# A helical minibinder on the acidic face of a lotus protein

The starting design was a 92-residue minibinder that laid its first helix along a pectinesterase inhibitor domain-containing protein from Nelumbo nucifera. Every statement about binding here rests on computational assessment of predicted structures, and neither structures nor outcomes were measured.

Target sequence: MVMAICLTLVPDQAWAVSNLLSVDHPGGGGIPDLIKETCQHAVYTDLCIQTMELEPDSAKSDIKSLASIALKIAASNGTYISDYIRRLIQTTADPYLQQCLTDCSENYIDAIDQLEDSISALESRGYSDINHWVTGAMNEIESCEEGFKEVPGHTSLLSDKNALFTKLCSNALAIANYLAGRRE

Starting design: DEGLSPEEKQARRREKRRKRRQFRIRKMMLELGLADVLATGDDPELAAKYRAELEELDEDADYDLAAILAALKAANPDFPAEHLAYFEKVVR

Structure prediction before any mutation:
């Protein structure tokens, strides 16, 4: 509960608000029960539920489809952040900050590629591969955050965005692990 | 990439990124050095050396940045201390 409130109030609200507020509330059971059951296994439960509400009910037929949605939303968020970083690089004069932002841009490109590989692996039941790639994506963003610590007097410009991306990845990984345990 | 495990693919991506980062840091050393020489004094020989080294940069090279930084300090003792402090941190 507290984590979800912080995410909706602190992270880049333009991306989240545009995507999250356009979700219709489906009437009836079945799909809400599937989402609640699945998201109870996610580390960030309220974020998981909000993420699933971004997609129409026709796309949410089983746990595998929810795992795919979670990975795709993480990749979409990463793409948004990558574009945001490129715009910051164009307007930033500080060479130390330019170097850190360029490193972060490459981290996000590699993280997105790994999430896309994870989505492909989901179709082939390569659950071990999903773990490697999603963990790799999260490590890329940790490297981005760590890079700002080496710039004197700078705090990370991307901490809230990095945190949201990492939470989306963590939820996607948890759902994929839950799916693997059910042997669907 | 075919036939590589996810771990092997990740290692290849990290190695390519490491080389690109070394290239960017070396380029930054040269650009900041050139900007300093042009701003603080007219040393056309040193400026020409920096310009030639910028043109010779190779994204696929494996740069020993610590050795390069040591050589930079010896060759340009007036290199700005603020820049040196940063490079000391990032080349380790």
């Amino acid at each position: 509960m507290v984590m979800a409130i912080c995410l909706t109030l602190v992270p880049d609200q333009a991306w989240a608000v545009s995507n999250l507020l356009s979700v219709d509330h489906p009437g009836g059971g079945g799909i809400p029960d599937l989402i609640k059951e699945t998201c109870q296994h996610a580390v960030y439960t309220d974020l998981c539920i909000q993420t699933m509400e971004l997609e129409p009910d026709s796309a949410k037929s089983d746990i595998k489809s929810l795992a795919s949605i979670a990975l795709k939303i993480a990749a979409s968020n990463g793409t948004y952040i990558s574009d945001y970083i490129r715009r910051l690089i164009q307007t930033t004069a500080d060479p130390y900050l330019q170097q850190c932002l360029t490193d972060c841009s490459e981290n996000y490109i590699d993280a997105i590629d790994q999430l896309e590989d994870s989505i492909s692996a989901l179709e082939s039941r390569g659950y071990s591969d999903i773990n490697h790639w999603v963990t790799g994506a999260m490590n890329e963003i940790e490297s981005c955050e760590e890079g700002f610590k080496e710039v004197p007097g700078h705090t990370s410009l991307l901490s809230d965005k990095n945190a949201l991306f990492t939470k989306l990845c963590s939820n996607a990984l948890a759902i994929a692990n839950y799916l693997a345990g059910r042997r669907e | 990439d075919e036939g590589l495990s996810p771990e092997e693919k990740q290692a290849r991506r990290r190695e390519k990124r490491r080389k690109r980062r070394q290239f960017r840091i070396r380029k930054m050393m040269l650009e900041l050095g050139l900007a300093d020489v042009l701003a603080t004094g007219d040393d056309p020989e040193l400026a020409a050396k920096y310009r030639a080294e910028l043109e010779e940069l190779d994204e696929d090279a494996d740069y020993d940045l610590a050795a390069i930084l040591a050589a930079l300090k010896a060759a340009n003792p007036d290199f700005p201390a603020e820049h040196l402090a940063y490079f000391e941190k990032v080349v380790r």

In the middle of helix 1, the binder's Arg13, Arg17, Arg20, Arg21 and Arg24 formed salt bridges with a largely helical strip of target acids: Asp103, Glu106, Asp110, Asp117 and Glu140. At one end, binder Pro6 and Gln10 lay near target His132 and Trp133. At the other, binder Met28 met target Pro95 and Tyr96, while helix 4 contributed His83 and Tyr86 against Tyr96, and Val90 against Glu150.

Each variant was made from the best design so far, called the template, and compared with it. All edits were in the binder.

## Around the target's Tyr96

Predicted binding after Glu82→Pro was essentially unchanged. This helix 4 position only grazed target Tyr96 with either side chain, which suggests that the glutamate contributed little. The template stayed as it was.

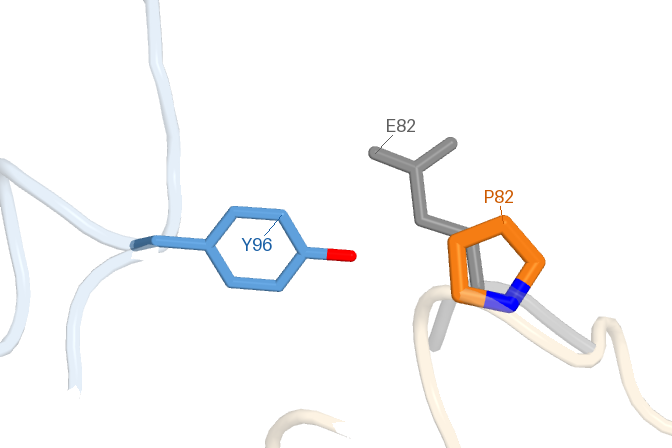
Glu82→Pro beside target Tyr96, with the old side chain gray, the new one orange and target residues blue. Throughout, dashed lines are the polar contacts of just the one model drawn; the text goes by what most predictions agree on, which may be fewer bonds.

The Leu32→Phe variant was predicted to bind more strongly than the template. The leucine, in helix 1, had just brushed target Pro95, whereas phenylalanine rested against both Pro95 and Tyr96. Aromatic rings stack well on proline and tyrosine, so fuller coverage of this patch probably explained the gain. This variant became the template.

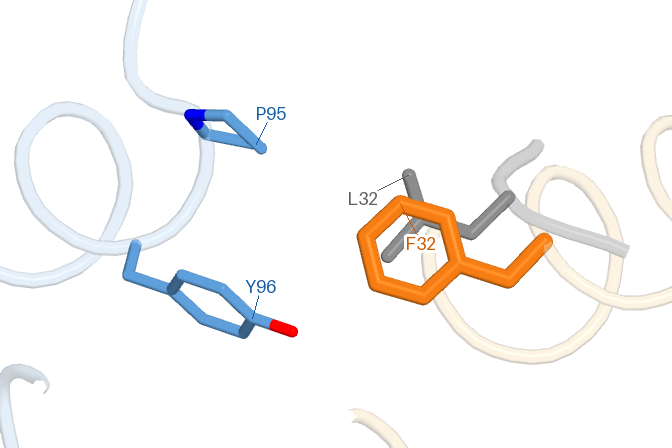
Leu32→Phe with target Pro95 and Tyr96.

## The Trp133 and Glu150 ends

When Gln10→Arg and His83→Gln were introduced, predicted binding declined sharply. Binder Gln10 had hydrogen-bonded to target Gln114 and leaned on Trp133, while His83 had hydrogen-bonded to Tyr96. The variant could not be placed reliably on the target, and with both ends altered, neither edit could be singled out. Both were dropped.

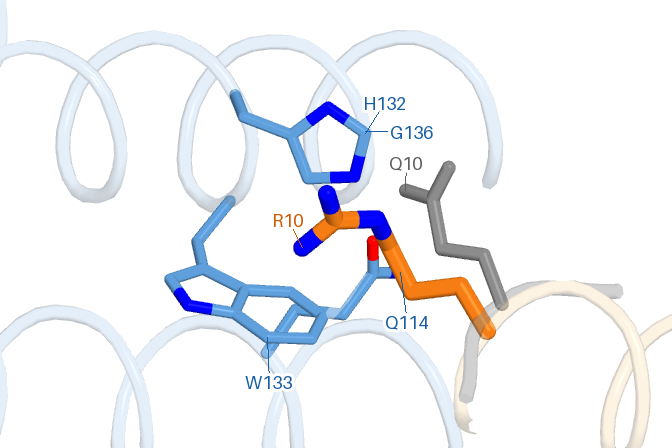
Gln10→Arg overlaid on the template's pose, with target Gln114, His132, Trp133 and Gly136.

Gln10→Met, set against the template, came out worse in predicted binding. Methionine lay against target His132 and Trp133 but gave up the hydrogen bond to Gln114. In this setting, nonpolar contact apparently did not repay that loss, and the template kept glutamine.

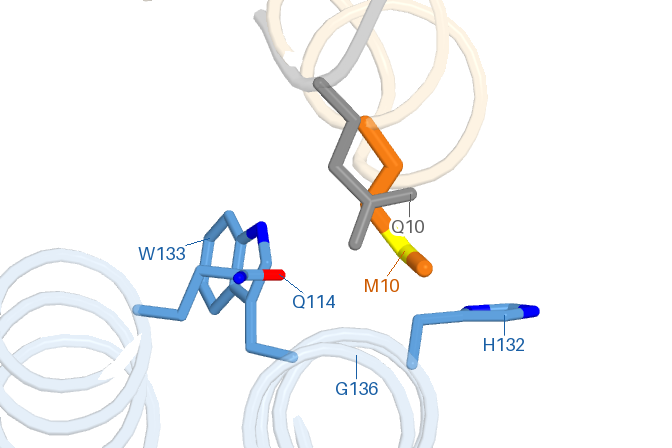
Gln10→Met with target Gln114, His132, Trp133 and Gly136.

With Val90→Leu, computed affinity worsened greatly. The valine in helix 4 had sat against target Glu150, and no dependable binding arrangement emerged with leucine. The longer side chain may have crowded this spot, although the contacts did not explain so large an effect. Valine stayed.

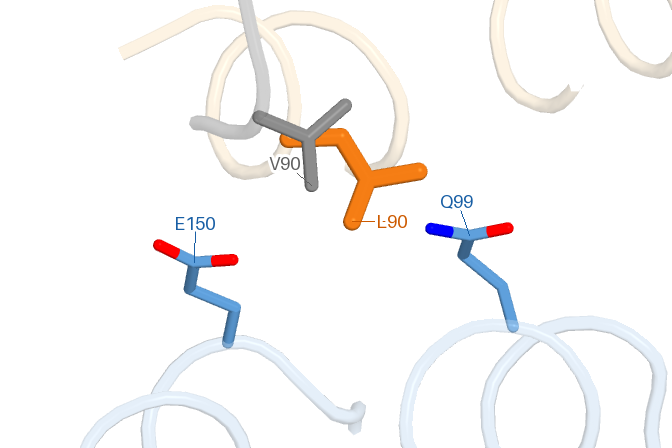
Val90→Leu overlaid on the template's pose, with target Gln99 and Glu150.

## The acidic strip

Predicted binding after Lys9→Gln, Arg13→Tyr, Ile25→Met and Arg92→Lys was much reduced. In helix 1, Lys9 had rested on target Trp133, Arg13 had paired with Asp117, and Ile25 had skimmed Gln99. The terminal Arg92 had only brushed Glu150. Removing positive charge opposite an acidic surface was a plausible, unproven reason why the variant found no clear placement. It was discarded.

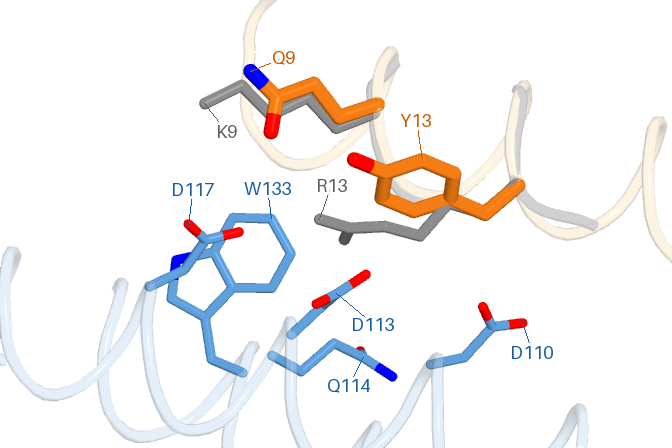
Arg13→Tyr and Lys9→Gln overlaid on the template's pose, with target Asp110, Asp113, Gln114, Asp117 and Trp133.

The variant with Arg21→Lys and Tyr86→Arg was expected to bind far more weakly than the template. Binder Arg21 had formed a salt bridge with target Asp103, and Tyr86 had lain against Tyr96. Lysine keeps the charge but lacks arginine's broad hydrogen-bonding tip, while the other edit removed an aromatic ring. Either could have left the docking uncertain, and neither was kept.

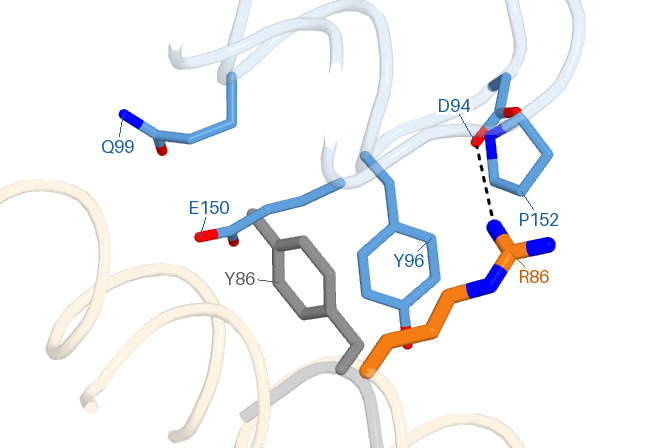
Tyr86→Arg with target Asp94, Tyr96, Gln99, Glu150 and Pro152.

When Arg24→Val was introduced alone, modelled binding fell steeply. This helix 1 arginine had hydrogen-bonded to target Gln99, leaned on Thr102 and bridged Asp103 and Glu106. Valine has neither the reach nor the charge for that network, which probably explained why no convincing complex formed in the prediction. Arg24 remained.

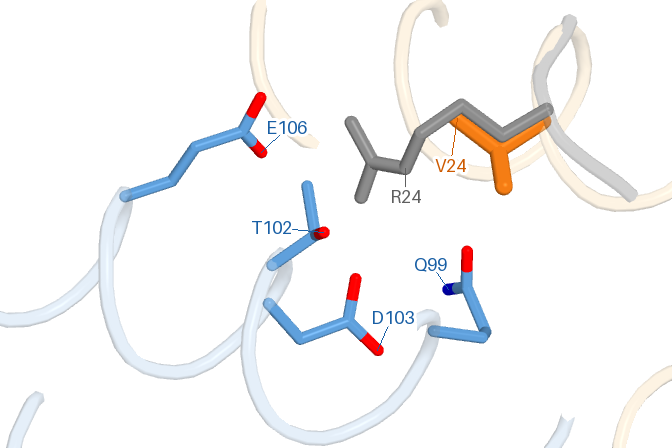
Arg24→Val overlaid on the template's pose, with target Gln99, Thr102, Asp103 and Glu106.

Together, Arg20→Asn, Arg21→Tyr, Arg24→Asn and His83→Val were predicted to bind far worse than the template. The arginines had supplied salt bridges to target Asp103 and Glu106, and His83 a hydrogen bond to Tyr96. The variant's position on the target became uncertain, plausibly because neutral side chains could not balance those acids. The set was rejected.

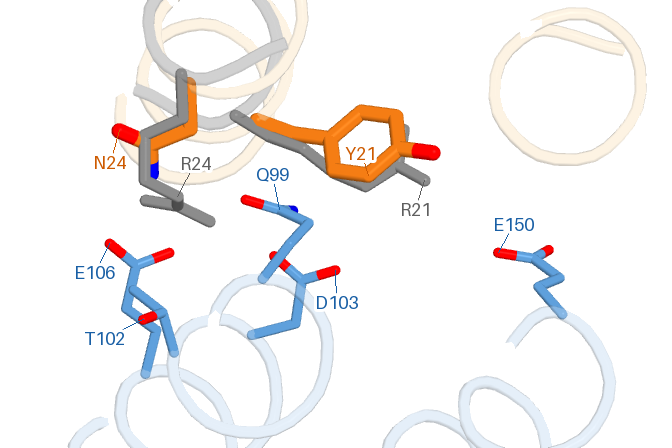
Arg24→Asn and Arg21→Tyr overlaid on the template's pose, with target Gln99, Thr102, Asp103, Glu106 and Glu150.

## Along helix 1 and its neighbors

With Gln10→Met, Ala35→Glu, Arg51→Gln and Glu82→Asp, computed affinity improved. Met10 now rested on target Gln114, replacing the glutamine's hydrogen bond and Trp133 contact, and binder Arg13 gained a salt bridge to Asp110. Position 35 in helix 1 and position 51 in helix 2 made no lasting target contact, and position 82 still only grazed Tyr96.

Because Gln10→Met alone had fared worse, the gain seemed to depend on the accompanying edits, though the contacts did not show how. All four entered the template.

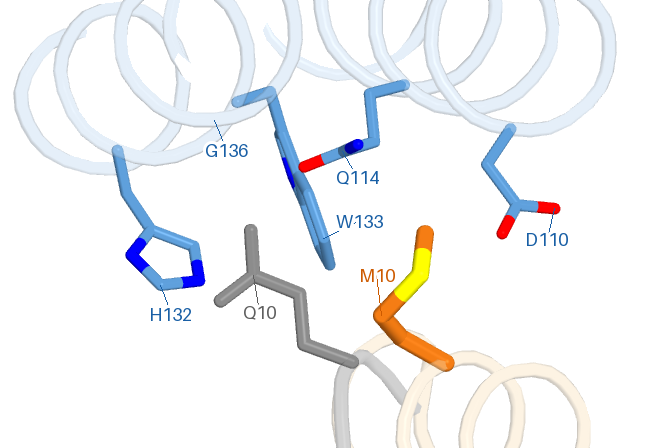
Gln10→Met with target Asp110, Gln114, His132, Trp133 and Gly136.

Predicted binding after Arg21→Leu, Met28→Ala, Asp82→Glu and His83→Asp dropped heavily. Binder Arg21 had bridged target Asp103 and Glu150, Met28 had covered Pro95 and Gln99, His83 had hydrogen-bonded to Tyr96, and Asp82 had been marginal. Less positive charge and a smaller nonpolar side chain could both have contributed to the lack of a credible placement. The template stood.

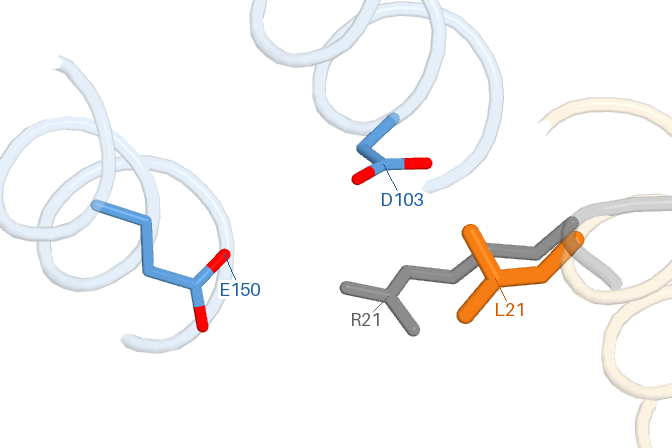
Arg21→Leu overlaid on the template's pose, with target Asp103 and Glu150.

The variant with Pro6→Glu and Glu7→Ala was on par with the template in predicted binding. Both original residues, at the start of helix 1, had touched target Trp133. Now Glu6 sat near the like-charged Asp117, and Ala7 made no steady contact. Binder Arg13 lost its bridge to Asp110, while Arg21 lost its bridge to Glu150 but settled against Asp103. These shifting contacts appeared dispensable, and the edits were not adopted.

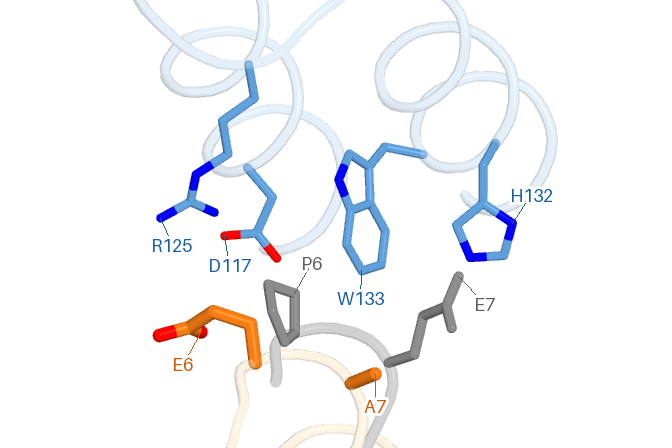
Pro6→Glu and Glu7→Ala with target Asp117, Arg125, His132 and Trp133.

When Met10→Pro, Arg17→Gln, Tyr86→Leu and Lys89→His were introduced, expected binding declined severely. Binder Arg17 had lain against target Glu106 and bridged Asp110 and Glu140. Met10 had touched Gln114, Tyr86 had covered Tyr96 and Glu150, and Lys89 in helix 4 had skimmed Lys149 and Glu150. The lost charge or a helix-disrupting proline might explain why no reliable arrangement emerged. None of the edits was retained.

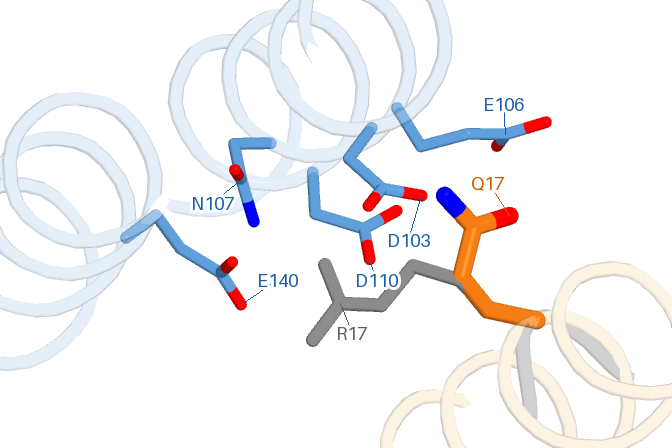
Arg17→Gln overlaid on the template's pose, with target Asp103, Glu106, Asn107, Asp110 and Glu140.

Compared with the template, Arg14→Tyr, Arg17→Tyr, Arg24→Met and Asp82→Glu gave much worse predicted binding. Binder Arg14 and Asp82 had made only glancing contacts, but Arg17 had paired with target Asp110 and Glu140, and Arg24 with Asp103. Tyrosine and methionine offer bulk without charge, a likely reason the variant could not be docked with confidence. It was set aside.

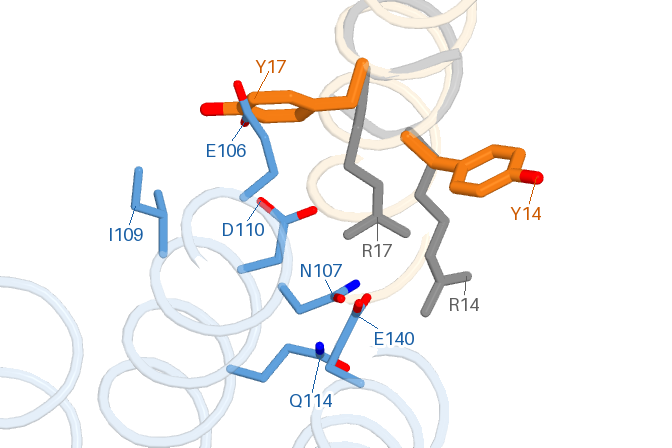
Arg17→Tyr and Arg14→Tyr overlaid on the template's pose, with target Glu106, Asn107, Ile109, Asp110, Gln114 and Glu140.

## The Gln114 and Tyr96 patches

With Met10→Arg, Met28→Leu, Phe32→Ile and Tyr86→Arg, computed affinity worsened markedly. Arg10 touched target Asp110 as well as Gln114, and Leu28 moved from Pro95 and Gln99 to Tyr96 and Pro152. Ile32 lost hold of Pro95 and Tyr96, and Arg86 exchanged Tyr96 and Glu150 for Pro152.

The whole binder shifted. Its Arg17 and Arg20 gained bridges to target Glu106 and Asp103 respectively, but Pro6 and Glu7 left Trp133, and Arg24 lost its hydrogen bond to Gln99. New salt bridges apparently could not compensate, and the template was retained.

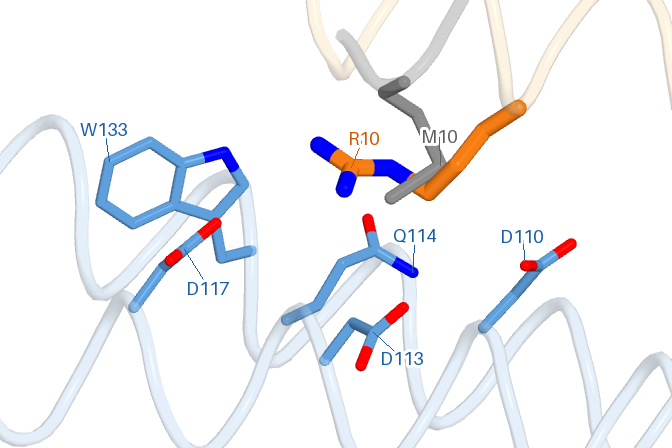
Met10→Arg with target Asp110, Asp113, Gln114, Asp117 and Trp133.

Predicted binding after Gly33→Phe and His83→Val was improved. Position 33 in helix 1 made no steady target contact before or after. Val83 merely brushed target Tyr96, giving up the histidine's hydrogen bond, and binder Arg21 lost its bridge to Glu150. The contacts did not explain the gain, though replacing flexible glycine may have steadied the helix. Both edits joined the template.

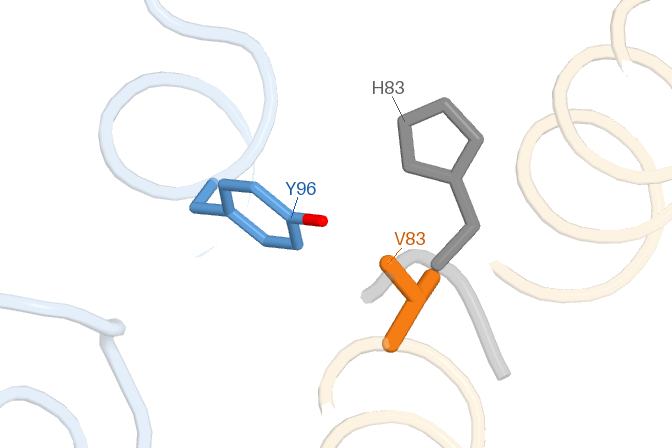
His83→Val beside target Tyr96.

The variant with Met10→Arg, Phe32→Ile, Lys49→Glu and Tyr86→Arg was predicted to bind far more weakly than the template. Arg10 kept methionine's contacts with target Asp110 and Gln114, and position 49 in helix 2 stayed clear of the target. Ile32 again let go of Pro95 and Tyr96, while Arg86 kept Pro152 but lost Tyr96 and Glu150.

The earlier shift recurred, with the same gains and losses elsewhere, this time with Met28 intact. That pointed to the shared edits, perhaps the removal of the aromatic rings around target Tyr96, without isolating any one. The variant was dropped.

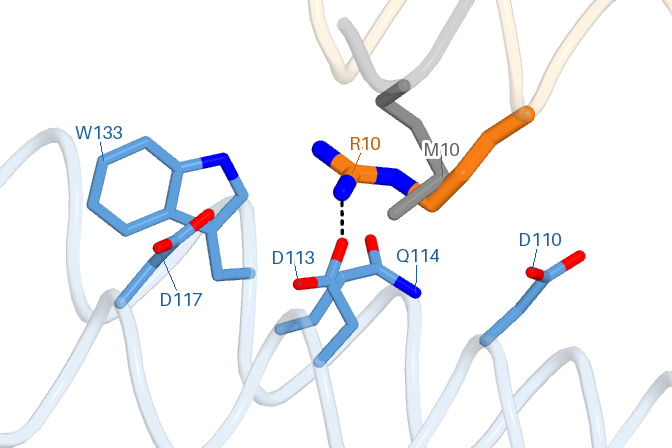
Met10→Arg with target Asp110, Asp113, Gln114, Asp117 and Trp133.

## What the target's surface asks of a binder

The best design carried Gln10→Met, Leu32→Phe, Gly33→Phe, Ala35→Glu, Arg51→Gln, Glu82→Asp and His83→Val. It was predicted to bind far better than the starting design, through a confidently modelled interface.

Final design: DEGLSPEEKMARRREKRRKRRQFRIRKMMLEFFLEDVLATGDDPELAAKYQAELEELDEDADYDLAAILAALKAANPDFPADVLAYFEKVVR

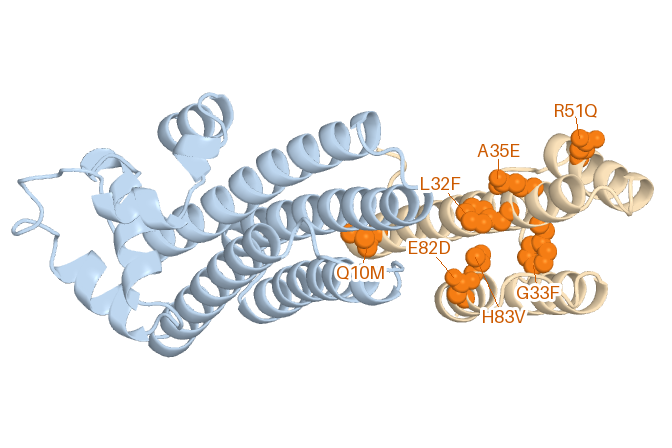
The final complex, with the target pale blue, the binder pale orange and side chains that differ from the start shown as orange spheres.

The predictions favored long, positively charged side chains along helix 1. In the final model, binder Arg13 paired with target Asp113, Arg14 with Glu140, Arg17 with Asp110 and Glu140, Arg20 with Glu106, and Arg21 with Asp103. Arg24, bridging Asp103 and Glu106, had the clearest support because it was replaced on its own.

Beside that strip, they favored nonpolar and aromatic cover for target Pro95 and Tyr96, supplied by binder Met28, Phe32 and Tyr86, along with a compact Val90 against Glu150. Binder Met10 was favored only in combination, positions 6, 7 and 82 tolerated the changes tried, and the His83 hydrogen bond was not essential.

The changes to avoid, on these predictions, were neutralizing the central arginines, lengthening Val90 to leucine, and combinations that stripped aromatic rings from around the target's Tyr96.